# Design review: a minibinder against ribosomal silencing factor RsfS

Target, RsfS from Alphaproteobacteria: MSYEIPNQHKDPAVQAIVNSLEDNKAENVTVIPLKGKAEFAEFMVVASGRSNKHVDSVSEKVYRDLKSQKHFVHKPEGKPLCDWTVIDAGHVLVHIFRNEVREVYDLEKLWSEDFTNINTAS

Starting binder: SLFEEAVAGLSEEELEELIEEVGEEVFEALKEKTDLREFWVEAQKILKDLAEEFGFNDKVFLKILIKAYEMYRAERAQQ

The two are predicted to dock like this:
């Protein structure tokens, strides 16, 4: 299947975020569509960094990349600790976790399509 | 005990009213947090405690969290 687009996200802001995260070696990048689930955003993007410093630097790069590409974006929040940062990009909400923190809060499992199996088993 | 009775056996409409009510309470408790990370951390702590105590499934948990965050984001946008 040589025609499959490596980048499955048609939204320009999501594409820019995912590209920036991957370029800066963020791990386990997941895009969660929120249509039908929430009105605060259309997408949630979740990613991991290997350390607080890595989370900080990736967060700054995502912010700067979005600004340079003229996407709406607020400054990253969760500093100076940076074990978890949040970037409000309007219709996209970005969460960047240190790996260990991501497992504690489990946002990906809570919000992802993997929860569809919960409805068929109690 | 009253709260447990309100959760158990609720109709869809009653459950939605509970979700909005609890979501508003979470928002009111956390509306003065100025940092999105702190909001998400504290909201989930409150809701995990409630879910453990009262048996919320993940969908109810998520719906409450969504409601609380929508109110919080709207409050911040007015600043």

The site on RsfS spans strands bearing Trp84, Val86, Asp88 and Leu93, loops around Phe40 and Glu77, and a helical patch with Leu110 and Trp111. The binder faces it with helices 3 and 4. All structures and binding outcomes here are computational estimates, not measurements. Mutated residues always belong to the binder, and the partners they touch to the target.

## The two contact helices

The first variant is K48R+D58N+R73E. Lys48 grazes target Val104 and Tyr105, Asp58 rests on Leu110, and Arg73 forms a salt bridge with Asp88 and hydrogen bonds to the Phe40 and Gly90 backbone. The modelled interface deteriorates, leaving no reliable pose. Placing glutamate beside Asp88 is a plausible cause.

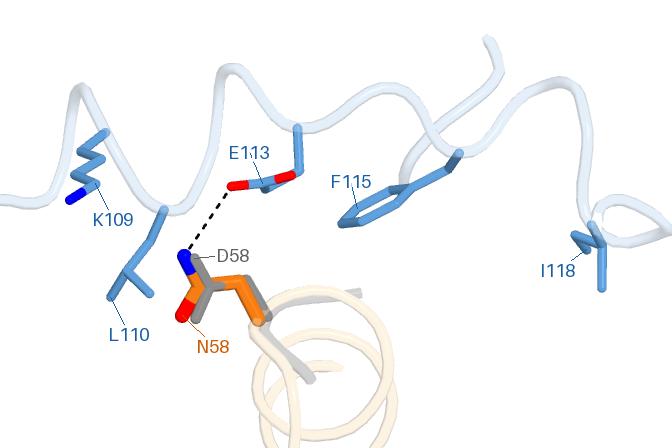
D58N near target Leu110 and Glu113, with the old side chain gray, the new one orange and target residues blue. Here and below, any dashes link polar atoms that lie close in one sampled model; the text counts only contacts that most of the models share.

R37P+V41K+I66D also begins from the starting binder. On helix 3, Arg37 pairs with target Asp83 and touches Gly78 and Trp84, while Val41 meets Trp84 and Tyr105. On helix 4, Ile66 contacts Ala38, Phe40 and Trp111. The modelled interface improves greatly, making this the best design so far.

Pro37 lies against Glu77, Gly78 and the strand from Trp84 to Val86. Lys41 takes over the Asp83 salt bridge while keeping both aromatic contacts, and Asp66 hydrogen-bonds to the Glu39 and Phe40 backbone, as binder Glu70 loses its bond to Glu39. Proline often suits the start of a helix, and a carboxylate suits exposed backbone amides, but the contributions cannot be separated here.

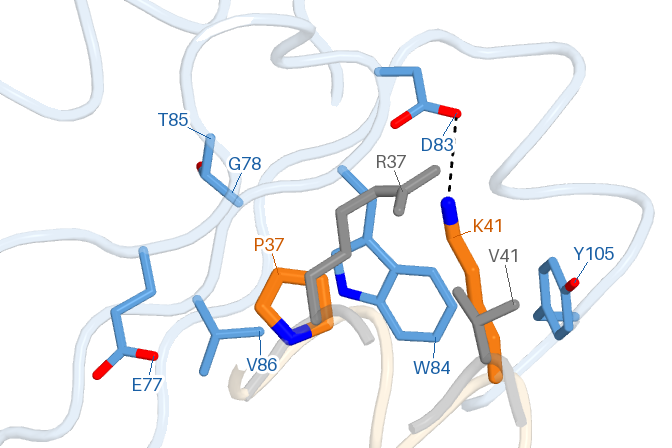
R37P and V41K beside target Asp83, Trp84, Val86 and Tyr105.

On that new background, F61M+L62F+R76K alters helix 4. Phe61 touches target Leu110, Leu62 sits against Leu110, Trp111 and Phe115, and Arg76 pairs with Glu77. The combination is predicted to weaken binding. Met61 and Phe62 both touch Phe115 but leave Leu110, Lys76 hardly reaches Glu77, and binder Lys41 loses its salt bridge. Any of these losses could contribute.

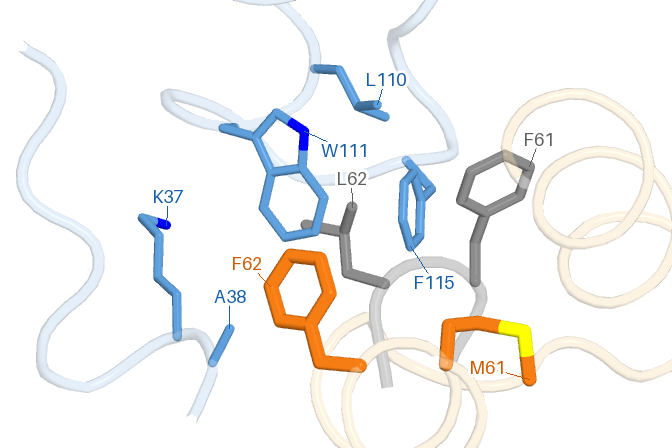
L62F and F61M with target Leu110, Trp111 and Phe115.

W40E replaces a helix 3 tryptophan that contacts target Phe40, Met44, Trp84, Leu93, His95 and Trp111. The modelled interface improves, and the mutation is kept. Glu40 touches only Trp84, while binder Arg73 gains contact with Leu93. The contacts do not readily explain why giving up so much packing helps.

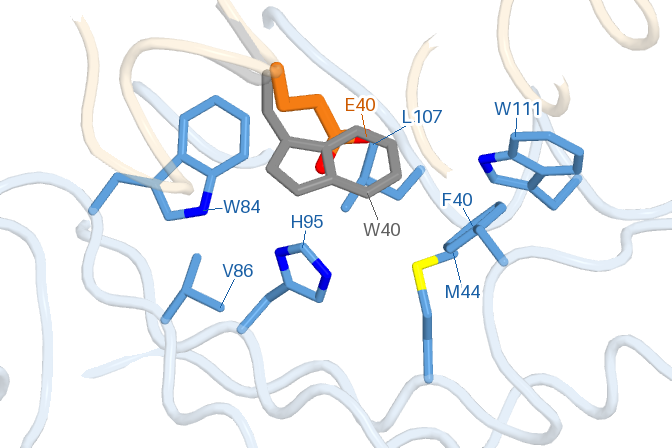
W40E among target Trp84, His95 and Trp111.

## Helix 4 and the target's Phe40 loop

In K48D+L65F+R76H, Lys48 has no stable partner beforehand, Leu65 touches target Trp111, and Arg76 pairs with Glu77. Predicted binding weakens sharply. Phe65 still meets Trp111 and Asp48 only brushes Ile118 and Asn119, while His76 loses the salt bridge, perhaps because histidine is shorter and mostly neutral.

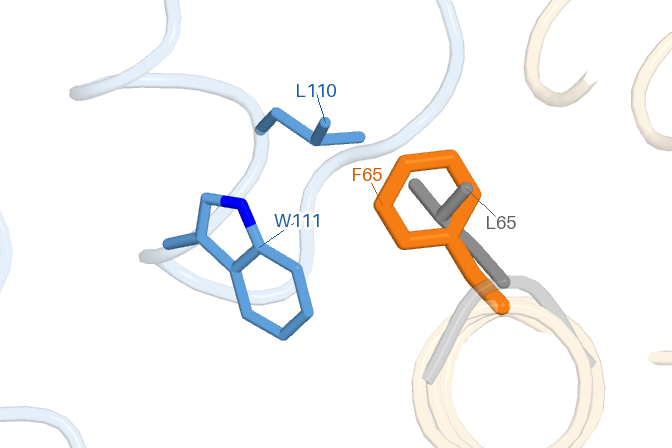
L65F beside target Leu110 and Trp111.

L62N+Y69R+R73Q changes the leucine on target Leu110 and Trp111, the tyrosine on Phe40 and Leu93, and the arginine paired with Asp88. The modelled interface deteriorates severely. No dependable pose emerges, probably because two hydrophobic contacts turn polar just as Asp88 loses its countercharge.

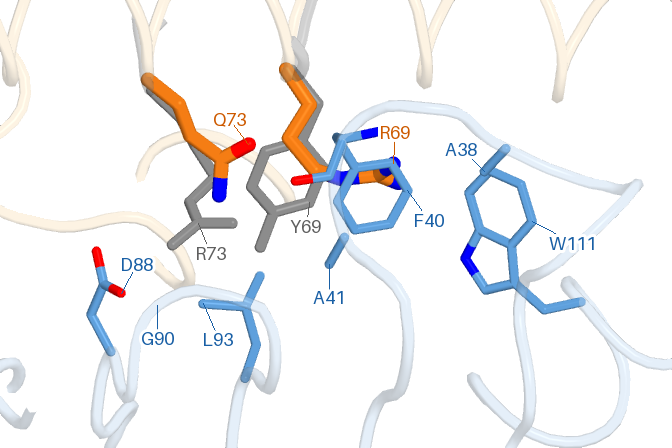
R73Q and Y69R, overlaid on the earlier pose, near target Phe40, Asp88 and Leu93.

D66K+R73V+R76S replaces the aspartate bonded to the target's Glu39 and Phe40 backbone, along with the arginines that meet Asp88 and Glu77. Binding is predicted to be much weaker, and the binder cannot be placed with confidence. Lysine cannot accept backbone hydrogen bonds, and neither valine nor serine forms a salt bridge, so all three may contribute.

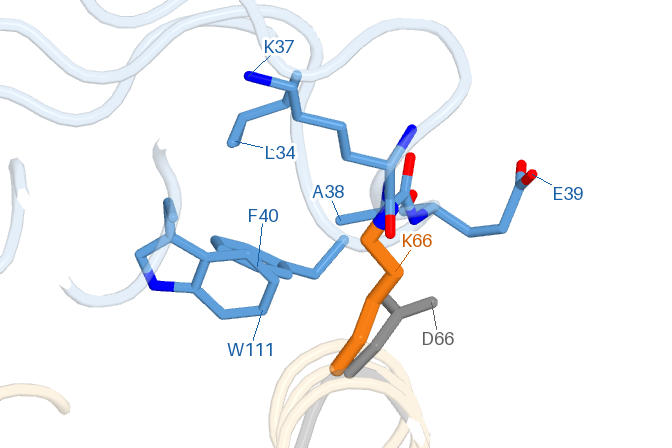
D66K, overlaid on the earlier pose, beside target Ala38, Glu39 and Phe40.

## The central strands and their surroundings

P37R restores the original residue where proline touches target Glu77, Trp84, Thr85 and Val86. The modelled interface deteriorates. Arg37 contacts Gly78, Trp84 and Val86 without regaining its salt bridge, and binder Leu36 loses its packing against Glu77. This single mutation supports proline here, likely for its close fit to the strand.

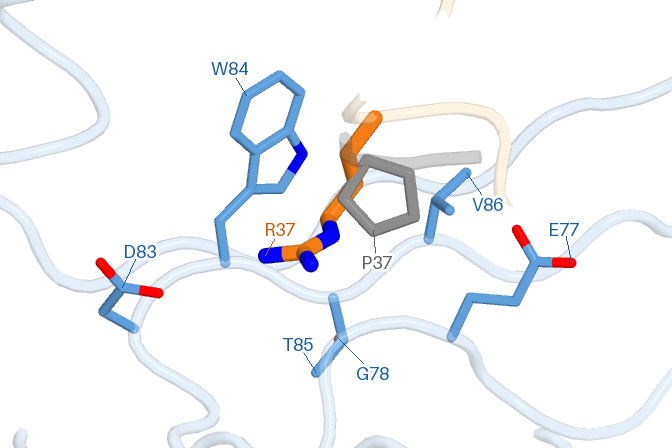
P37R against target Glu77, Trp84, Thr85 and Val86.

D35I+L65Q+Y69F involves a loop aspartate resting on target Glu77, the leucine on Trp111, and the tyrosine on Phe40 and Leu93. A large loss of binding is predicted. Without a trustworthy pose the cause is uncertain, although polar glutamine may suit Trp111 poorly.

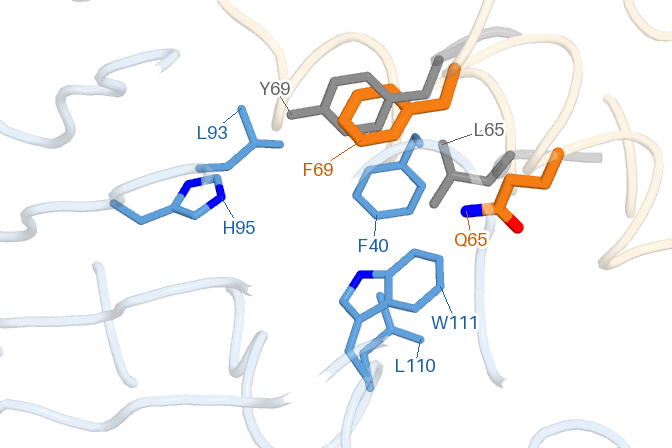
Y69F and L65Q with target Phe40, Leu93 and Trp111.

D49E lengthens a helix 3 residue with no lasting target contact. The modelled interface is essentially unchanged, and Asp49 stays. Glu49 finds no partner either, as expected of a conservative change away from the site.

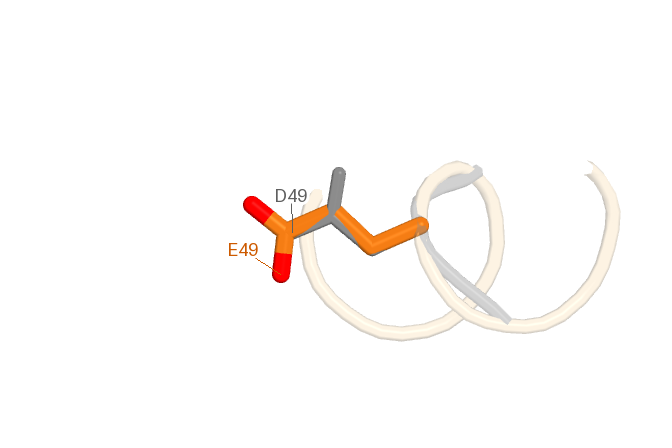
D49E, with no target residue near enough to draw.

Y69L+E70Q+R76N changes two residues lying against target Phe40, plus the arginine paired with Glu77. The variant is predicted to weaken binding. Leu69 keeps Phe40 but lacks tyrosine's contact with Leu93, Gln70 touches Glu39 and Phe40, and Asn76 has no steady partner. Shorter reach at binder positions 69 and 76 may be responsible.

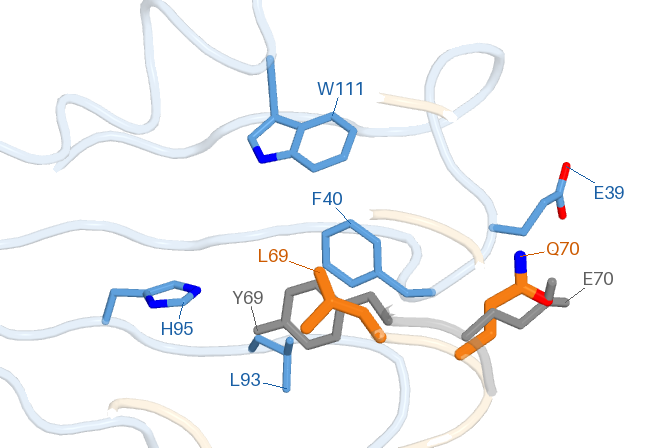
Y69L and E70Q near target Glu39, Phe40 and Leu93.

In D35S+E40F+R73S, the outgoing residues touch target Glu77, Trp84 and the Asp88 region, respectively. The modelled interface deteriorates markedly. The new phenylalanine reaches Trp84, Leu93 and His95, but Ser35 only skims Glu77 and Gly78, and Ser73 loses all the arginine's contacts. Added aromatic packing apparently does not compensate.

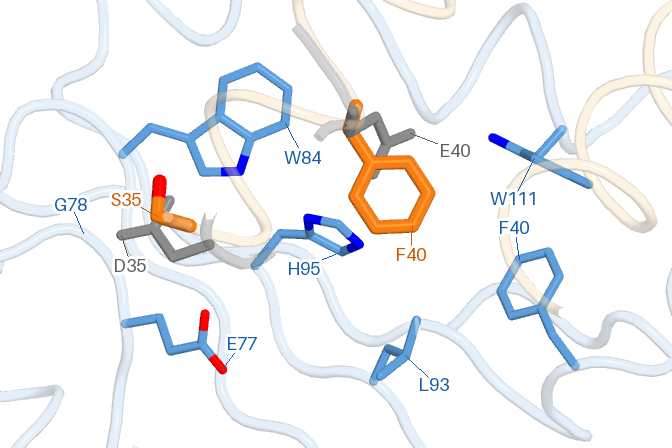
E40F and D35S with target Glu77, Trp84, Leu93 and His95.

## The target's Glu77 loop and helical patch

T34K+L36I+K63N changes Thr34 and Lys63, neither in steady contact, and Leu36, which touches target Glu77 and Val86 and makes a backbone hydrogen bond to Glu77. The variant is predicted to strengthen binding, and all three mutations carry forward. Lys34 hydrogen-bonds to the Lys79 backbone, Ile36 preserves leucine's contacts, and Asn63 remains free. The added bond is a plausible reason, though it is not tested alone.

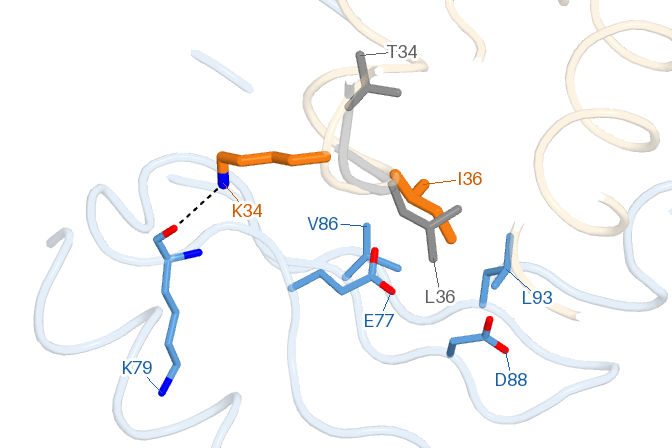
L36I and T34K beside target Glu77, Lys79 and Val86.

I36L+P37A+R73T alters two residues against target Glu77 and Val86, together with the arginine at Asp88. The modelled interface deteriorates greatly, and the pose shifts. Leu36 and binder Lys34 lose their hydrogen bonds, Ala37 touches Glu77, Val86 and Asp88, and Thr73 retains only Phe40. Leucine served at position 36 earlier, so the other two mutations are likelier causes.

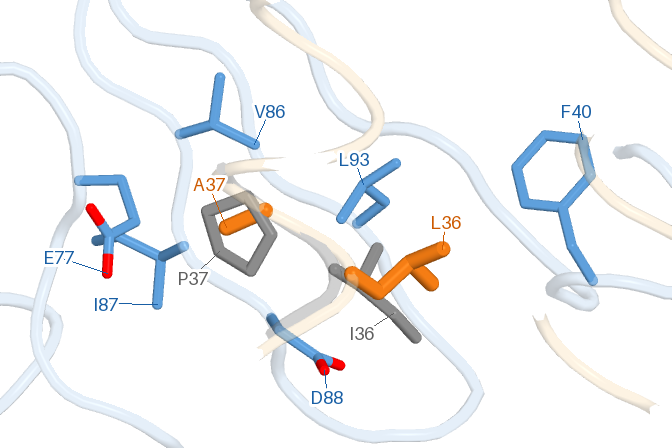
P37A and I36L near target Glu77, Val86 and Asp88, with the earlier binder overlaid on the new pose.

F61Q+L62F+E70K replaces Phe61 on target Leu110, Leu62 on Leu110 and Trp111, and Glu70 on Phe40. Predicted binding holds about level, and the variant is not adopted. Gln61 loses contact, Phe62 spreads across Lys37, Ala38, Trp111 and Phe115, and Lys70 gains a salt bridge to Glu39. These gains may offset the lost Leu110 packing.

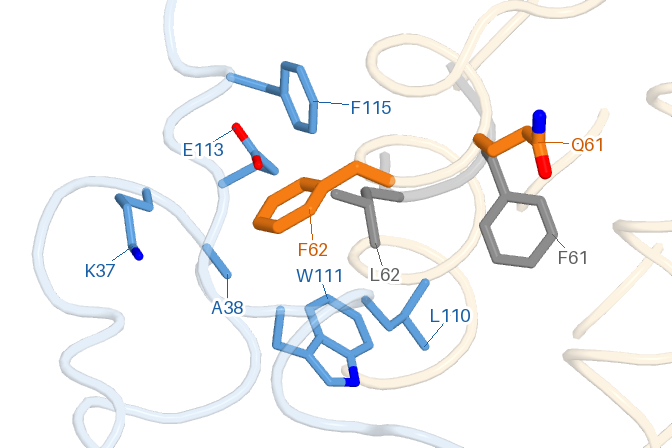
L62F and F61Q with target Lys37, Leu110, Trp111 and Phe115.

P37L+Y69D+R76L changes the proline on the target's Trp84 strand, the tyrosine on Phe40 and Leu93, and the arginine at Glu77. Binding is predicted to weaken drastically, with no convincing pose. A carboxylate on a hydrophobic patch is probably costly, as may be the loss of the proline and the salt bridge.

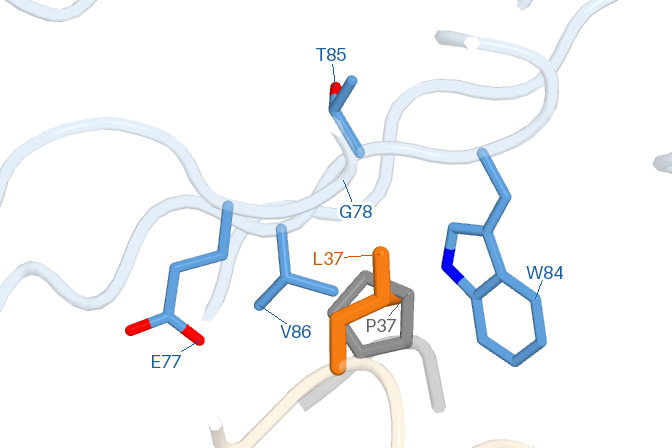
P37L beside target Glu77, Trp84 and Val86.

## The whole interface

The best design overall carries T34K+L36I+R37P+W40E+V41K+K63N+I66D. Its interface is modelled with confidence and is predicted to be far better than the starting one.

Final binder: SLFEEAVAGLSEEELEELIEEVGEEVFEALKEKKDIPEFEKEAQKILKDLAEEFGFNDKVFLNILDKAYEMYRAERAQQ

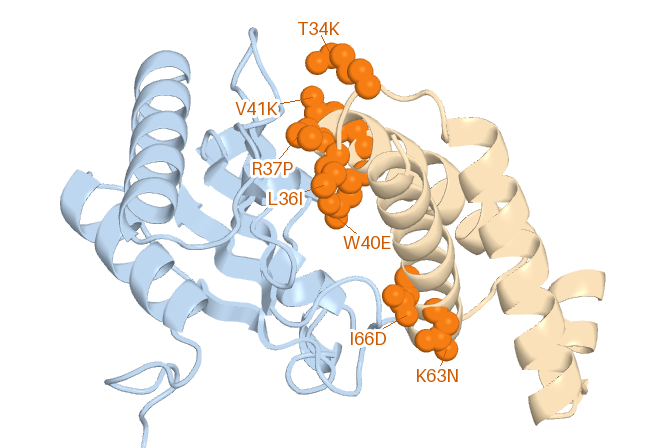
The final complex, with the target pale blue, the binder pale orange and mutated side chains as orange spheres.

Around binder helix 3, the predictions favor proline at 37 against the Trp84 strand and glutamate over tryptophan at 40, both supported by single mutations. Combined mutations suggest an aliphatic residue at 36 on target Val86, lysine at 41 for Asp83, and a hydrogen-bond donor at 34 for the Lys79 backbone.

On helix 4, where all evidence comes from combinations, they favor aspartate at 66 for the target's Phe40 loop, tyrosine at 69 across Phe40 and Leu93, and hydrophobic residues at 62 and 65 against Trp111. Arginines at 73 and 76 complement target Asp88 and Glu77, and every variant replacing either arginine or binder Tyr69 is predicted to weaken binding. Binder positions 49, 61, 63 and 70 appear more tolerant. The predictions argue against shortening those arginines, putting charge at 69, or assuming that a bulkier side chain with more contacts makes a better interface.